# Nanobody mutations against an Actinomycetes DUF4258 protein

The target was a DUF4258 domain-containing protein from Actinomycetes.

Target sequence (possibly a single domain): MDSEPIVLHSAYRHGVSEESIKHALRNHVDLFDVGDGMTMVIGPDRSGGLIEVGVVERYDDLYVVHAMPARPKFLR

Starting nanobody: QVQLVESGGGVVQTGDSLMLSCTVSGHLSGDITKGWFRQTPRKQREFVAAIFWDDGSTIYGNSVKGRFTVSRDNAKNMVYLRMNSLKPEDTAVYFCAVLELEEDPNGRFRLREYWGQGTQVTVSS

Predicted complex (target, then binder):
């Protein structure tokens, strides 16, 4: 996760900031395949709460297409 | 089905402005992002700009920030790209694109990409 991600508007629907998204990506604790080449990255926001961050890789760029507080199916 | 048709490409001089248009038709039900990509023979497709259909928020690639503006007309199902201060490096085939994201009831995601045929922009030095 060394490149700057491109955060699409769909990722902001649940009020998670770009700063928290990047923090969770850098410090992720789990990964899930959620279909169509999308990975759900589980990691902490800036306050330590867990968020889910949906990412896809296209054309040498990383796109963040989804983010919200982590749902129970991603917590262990 | 979803159809995307670009127009407005052409040959211009360094420093000129040009506006591209894209008509988006068909049924889309998920979270929709509309945008523009470009491609030269030497590189893979490069992200240019995107606009979210409901609130009009925008994002730009670093190479075009401050020079290009993406906009929309939802009543006409149009998305536009105004390109100012054009450089030879902006020479490319420009593609209108739509990204549709849906989550099904089982928590699986579906990500659909729709692409136009492309329109050539050539910037002479």
């Amino acid at each position: 996760m060394d490149s700057e991600p491109i955060v699409l508007h769909s990722a902001y629907r649940h009020g998670v900031s770009e700063e928290s998204i990047k923090h969770a990506l850098r410090n992720h604790v789990d990964l899930f395949d959620v279909g169509d080449g999308m990975t759900m990255v589980i990691g902490p926001d800036r306050s330590g709460g867990l968020i889910e961050v949906g990412v896809v890789e296209r054309y040498d760029d990383l796109y963040v297409v989804h983010a919200m507080p982590a749902r129970p199916k991603f917590l262990r | 089905q979803v159809q995307l048709v670009e127009s407005g490409g052409g040959v211009v001089q360094t420093g000129d402005s040009l506006m591209l248009s894209c008509t988006v038709s068909g049924h889309l039900s998920g979270d929709i992002t509309k945008g523009w990509f470009r491609q030269t023979p030497r590189k893979q497709r490069e992200f240019v700009a995107a606009i979210f259909w409901d609130d009009g928020s925008t994002i730009y690639g670093n190479s075009v920030k401050g020079r290009f503006t993406v906009s929309r007309d939802n009543a006409k199902n149009m998305v536009y790209l105004r390109m100012n201060s054009l450089k030879p490096e902006d020479t490319a085939v420009y593609f209108c694109a739509v990204l549709e994201l849906e989550e099904d009831p089982n928590g699986r995601f579906r990500l659909r990409e729709y692409w136009g045929q492309g329109t050539q922009v050539t910037v002479s030095s």

All structures came from modelling, and all effects on binding were predicted from them rather than measured.

1. Asp31Asn in CDR1 and Ile59Leu in CDR2 were together predicted to weaken binding, so the starting nanobody remained the working design. Asp31 had lain against target Ser10 and formed a salt bridge with target Arg13, while Ile59 only grazed the target. The mutant could not be placed reliably, perhaps because a neutral amide cannot sustain that charge pair.

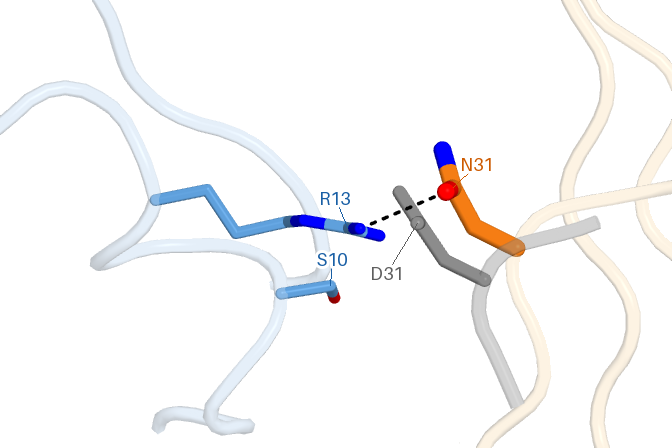
Asp31Asn near target Ser10 and Arg13, with the old side chain gray, the new one orange and target residues blue. Dashes in these pictures mark polar contacts in a single prediction; only those that persist from model to model count as bonds in the text.

2. With Leu111Ile and Glu113Tyr in CDR3, predicted affinity decreased. Leu111 had touched target Val56, and Glu113 had paired with target Arg58. No dependable pose emerged, but tyrosine's lack of charge or isoleucine's branching near the backbone could have been responsible.

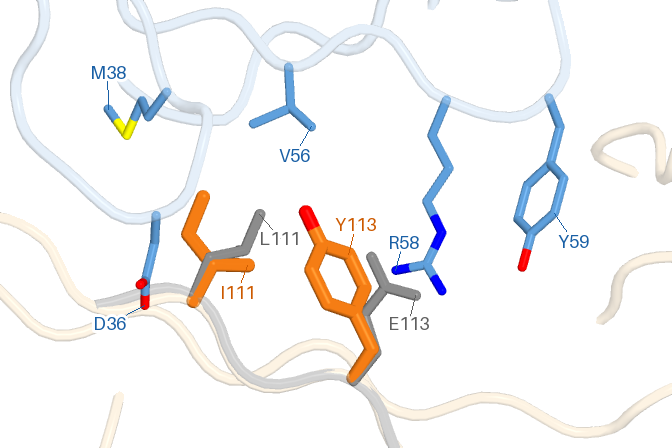
Leu111Ile and Glu113Tyr near target Val56 and Arg58.

3. The CDR3 pair Gly107Pro and Phe109Pro scored far below the working design. Gly107 had made little contact, but Phe109 had nestled among target Val34, Met38, Met40 and His66, sharing a backbone hydrogen bond with Val34. Proline restricts the backbone and lacks an amide hydrogen, so the loop may have been distorted, although its new position was uncertain.

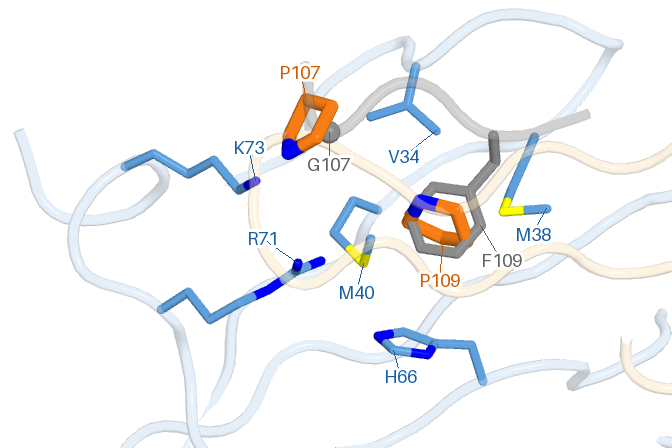
Gly107Pro and Phe109Pro beside target Val34, Met38, Met40 and His66.

4. Leu101Arg and Arg108Phe, also in CDR3, were predicted to be strongly deleterious. Leu101 had rested on target Val65, and Arg108 had hydrogen-bonded to the backbone of target Asp33. The model settled on no clear arrangement. Plausible costs were a charge beside a hydrophobic residue and the loss of a side-chain donor.

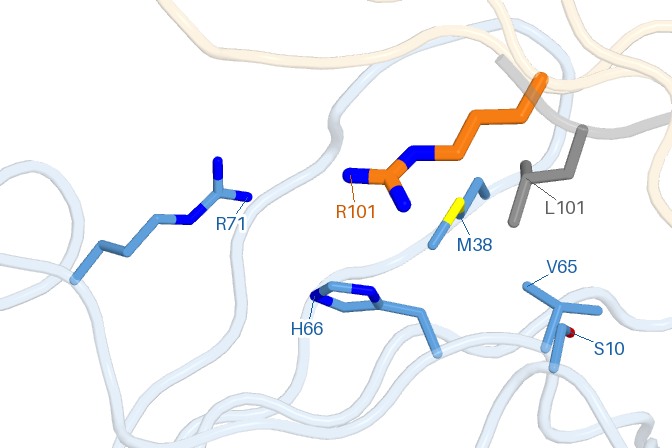
Leu101Arg near target Ser10, Val65 and His66.

5. Combining Asp31His with Phe109Pro made predicted binding much weaker. This removed both the acid facing target Arg13 and the ring lying against target Met38 and Met40. Without a trustworthy pose or single mutants, the two effects could not be separated.

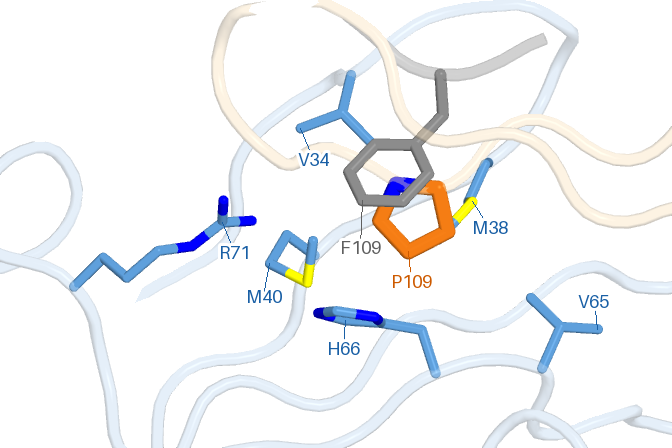
Phe109Pro overlaid on the earlier pose, near target Val34, Met38 and Met40.

6. Phe52Leu and Asp54Glu in CDR2 sharply decreased predicted affinity. Phe52 had pressed against target His9, which Asp54 merely brushed. Both substitutions look conservative, yet the mutant had no well-defined placement. Leucine may have been a poor substitute for a flat ring against histidine, or the longer acid may have fitted badly.

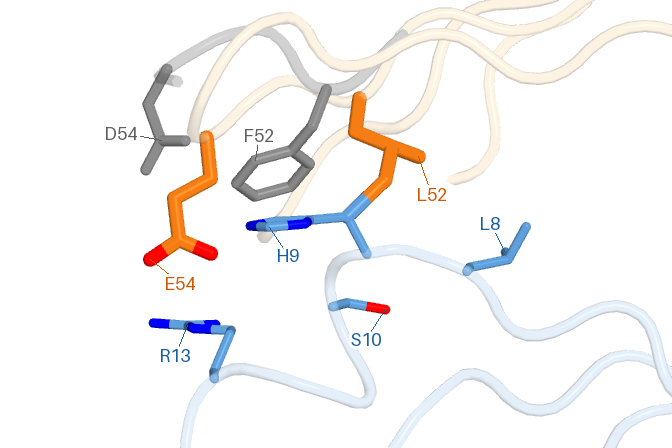
Phe52Leu and Asp54Glu around target Leu8 and His9.

7. The mutant carrying Asp31Tyr and Phe109Glu scored far below the working design, still the starting nanobody. Its contacts were unresolved, but tyrosine could not replace the salt bridge to target Arg13, and glutamate would be costly to bury among target Val34, Met38 and Met40.

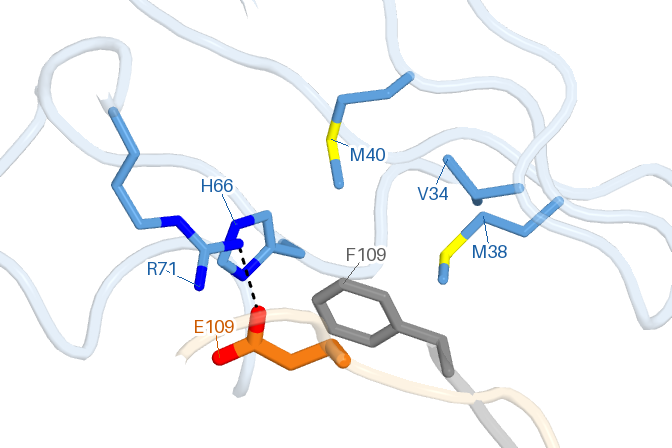
Phe109Glu beside target Val34, Met38, Met40 and His66.

8. Ser57Gly in CDR2 and Gly107Tyr in CDR3 were predicted to strengthen binding greatly, and both entered the working design. Position 57 gave up a marginal contact with target His9. Where Gly107 had only skimmed target Lys73, Tyr107 hydrogen-bonded to target His14 and lay against His14, His66, Met68 and Arg71. The nanobody also shifted: Glu103 replaced Asp31 as the partner of target Arg13, and Leu99 reached target Tyr63. The added ring seemed the likelier contributor, though neither mutation was tested alone.

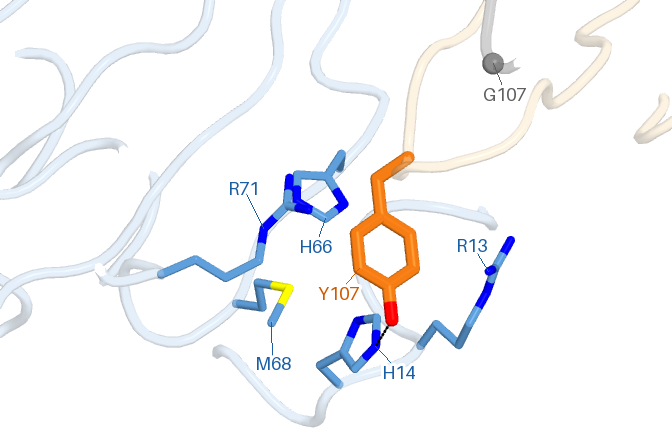
Gly107Tyr near target His14, His66, Met68 and Arg71, with the earlier binder overlaid on the new pose.

9. Thr33Met in CDR1 and Phe52Thr in CDR2 left predicted binding much weaker than in the new working design. Met33 made fuller contact with target Leu8 than threonine had. However, Phe52 had covered target Leu8, His9 and Tyr12, whereas Thr52 scarcely reached His9. The pose moved, and binder Glu103 traded target Arg13 for Arg71. Losing the broad aromatic surface probably outweighed anything methionine added.

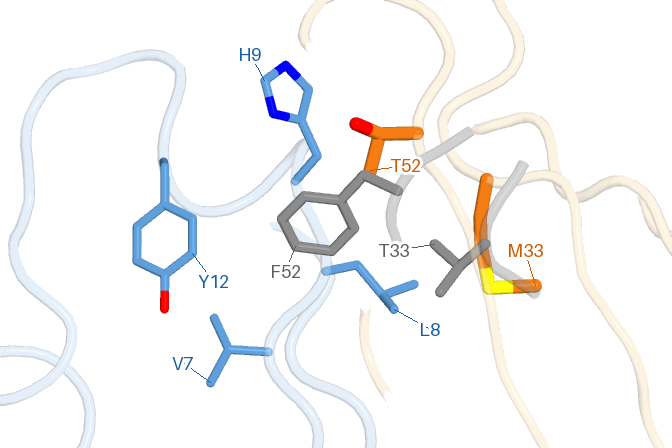
Thr33Met and Phe52Thr near target Leu8, His9 and Tyr12.

10. For Leu99Pro and Tyr107Lys in CDR3, predicted affinity decreased steeply. Leu99 had contacted target Tyr63, and Tyr107 had occupied the patch around target His14 and Arg71. No reliable complex was obtained. Proline may have strained the base of the loop, while lysine would have brought positive charge near an arginine.

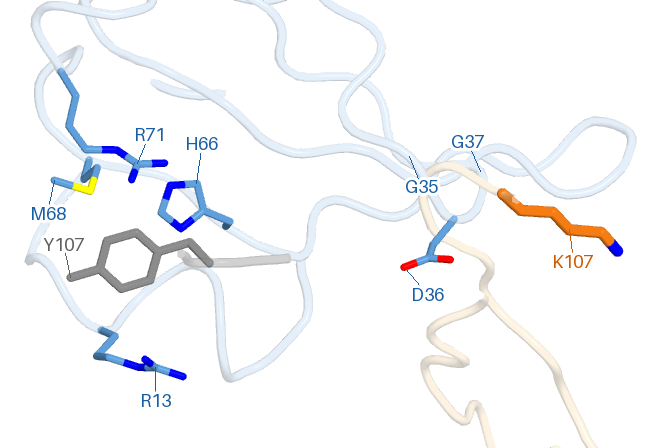
Tyr107Lys overlaid on the earlier pose, near target His66, Met68 and Arg71.

11. Ile59Leu with Leu111Asp was predicted to be highly deleterious. Ile59 had been peripheral, while Leu111 had sat against target Val56, Arg58 and Tyr63. An acid near Arg58 might seem attractive, but short, charged aspartate probably could not replace leucine's nonpolar packing. The mutant's pose was too uncertain to check this.

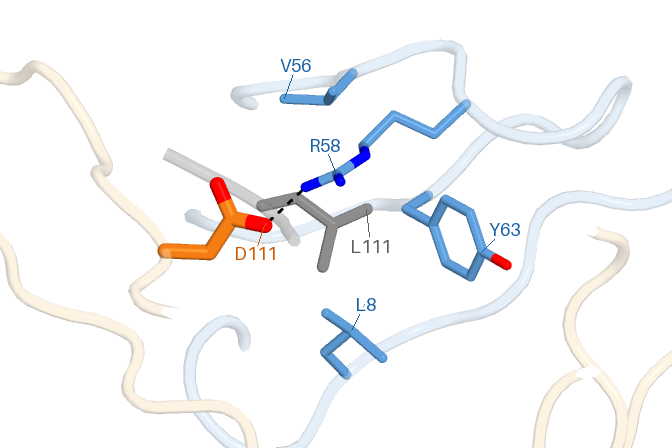
Leu111Asp among target Leu8, Val56, Arg58 and Tyr63.

12. Phe109Leu and Leu111Phe in CDR3 scored above the working design and were carried forward. Leu109 kept target Met38 and His66 but let go of Ser10 and Val65. Phe111 kept target Val56 and exchanged Arg58 and Tyr63 for Leu8 and Val65. As the pose shifted, binder Asp31 met target Ser10 and Arg13, and binder Asp104 moved away from the like-charged target Asp36. The ring may have filled the hydrophobic surface better from position 111, but the gain belonged to the pair.

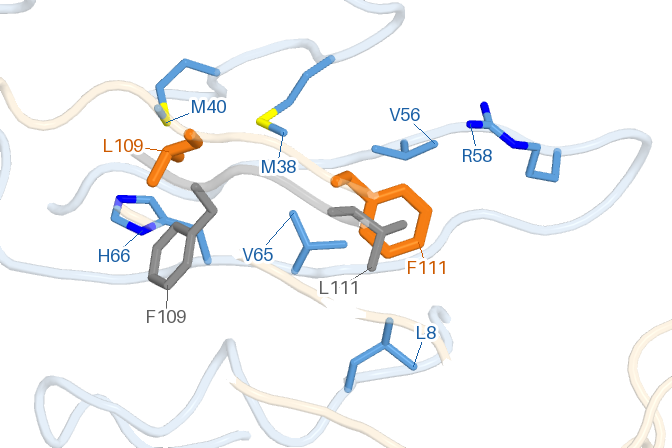
Phe109Leu and Leu111Phe near target Leu8, Met38, Val56 and Val65, with the earlier binder overlaid on the new pose.

13. Glu103Lys and Tyr107Trp in CDR3 were predicted to weaken binding greatly. Glu103 had formed a salt bridge with target Arg13 and a hydrogen bond with His14, while Tyr107 now leaned on target Arg71. Reversing the charge likely introduced repulsion, and the larger ring may have crowded its site, but the mutant's geometry remained undetermined.

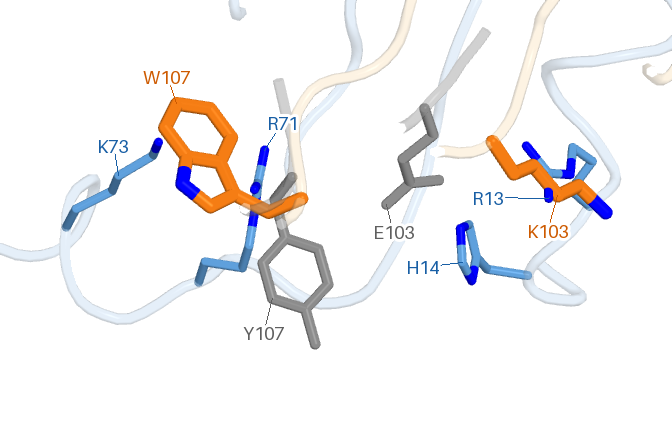
Glu103Lys and Tyr107Trp overlaid on the earlier pose, near target Arg13, His14 and Arg71.

14. Glu102Asp and Glu113Asp, each shortening a CDR3 acid, scored far below the working design. Position 102 had no persistent target contact before or after, and Asp113 retained the salt bridge to target Arg58. Elsewhere, binder Thr33, Gln44 and Phe47 lost their respective contacts with target Leu8, Tyr59 and Tyr63. The contacts at the mutated sites did not explain so large a drop.

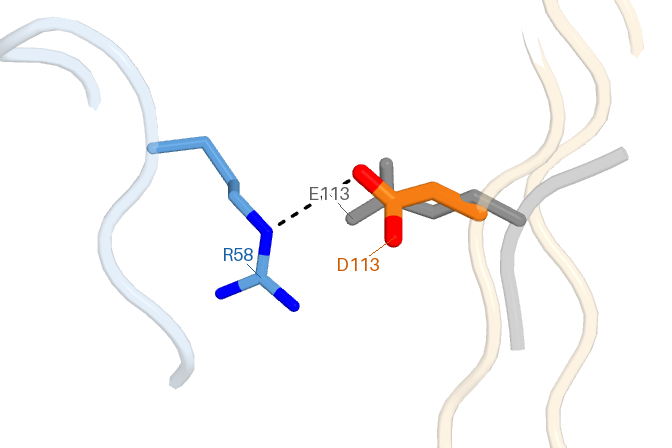
Glu113Asp beside target Arg58.

15. Introducing Phe52Tyr and Trp53Asp into CDR2 decreased predicted affinity. Tyr52 preserved the packing against target Leu8, His9 and Tyr12 and added a hydrogen bond to the backbone of target Val7. Asp53, however, lost tryptophan's contact with His9. That loss may have outweighed the new bond, although contacts elsewhere were also gained and lost.

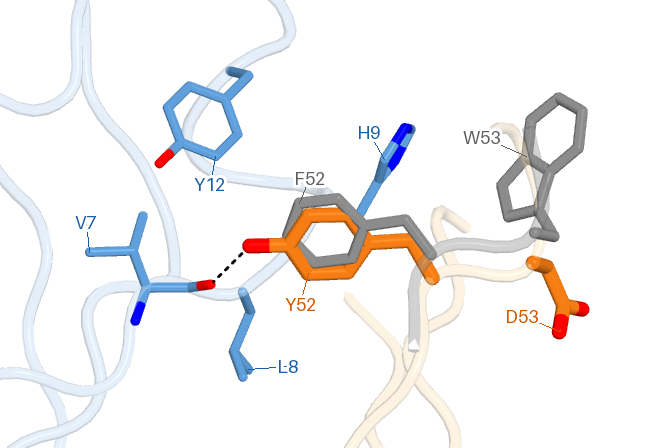
Phe52Tyr and Trp53Asp near target Val7, Leu8, His9 and Tyr12.

16. With Leu101Lys and Glu113Ser in CDR3, predicted binding was much weaker. Leu101 had fitted against target Ser10 and Val65, and Glu113 had paired with target Arg58. No convincing pose was found, possibly because one mutation put charge into a packing site while the other removed a salt bridge.

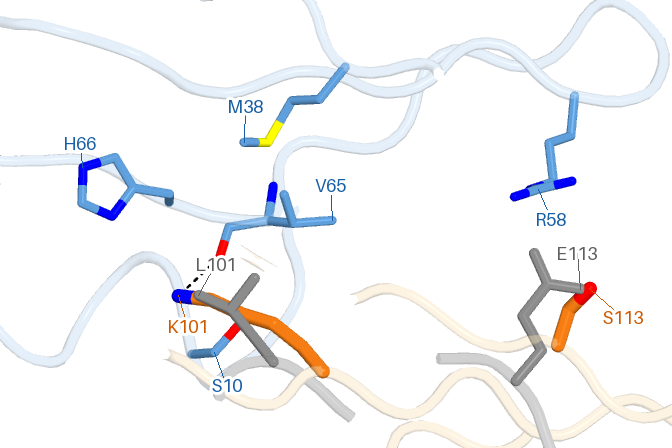
Leu101Lys and Glu113Ser near target Ser10, Arg58 and Val65.

The best design overall was mutant 12, which carried Ser57Gly, Gly107Tyr, Phe109Leu and Leu111Phe. Its interface was modelled with confidence, and its predicted binding was much stronger than that of the starting nanobody.

Final sequence: QVQLVESGGGVVQTGDSLMLSCTVSGHLSGDITKGWFRQTPRKQREFVAAIFWDDGGTIYGNSVKGRFTVSRDNAKNMVYLRMNSLKPEDTAVYFCAVLELEEDPNYRLRFREYWGQGTQVTVSS

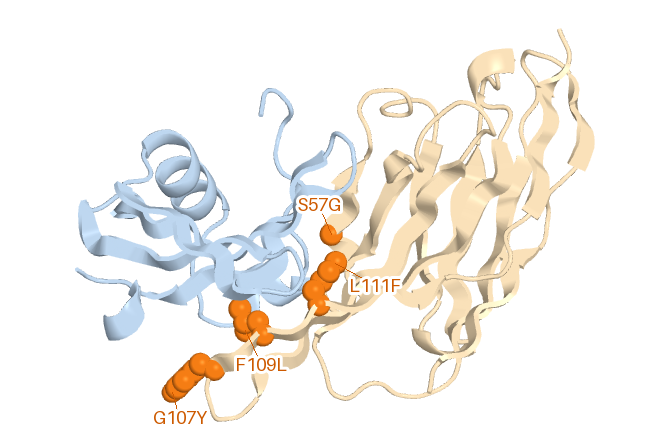
The whole final complex, with the target pale blue, the binder pale orange and the side chains that differ from the start as orange spheres.

Against this target, the predictions favored a CDR3 with a hydrophobic center: Leu99, Leu101, Leu109 and Phe111 together covered target Leu8, Met38, Val56, Val65 and His66, with Tyr107 against target Arg71. They also favored keeping glutamates at binder positions 103 and 113, opposite target Arg13 and Arg58. Outside CDR3, the preferred design held the aromatic Phe52 and Trp53 and the polar Asp31, Thr33 and Asp54 around target His9, while framework Phe37, Gln44, Arg45 and Phe47 covered target Ile6, Tyr59 and Tyr63.

The predictions disfavored prolines in CDR3, charges at binder positions 101, 107, 109 and 111, nonaromatic residues at 52 and 53, and loss of the acids facing the target's arginines. Even shortening two CDR3 glutamates was predicted to be costly. Because every mutant changed two residues, these preferences for individual positions remained inferences.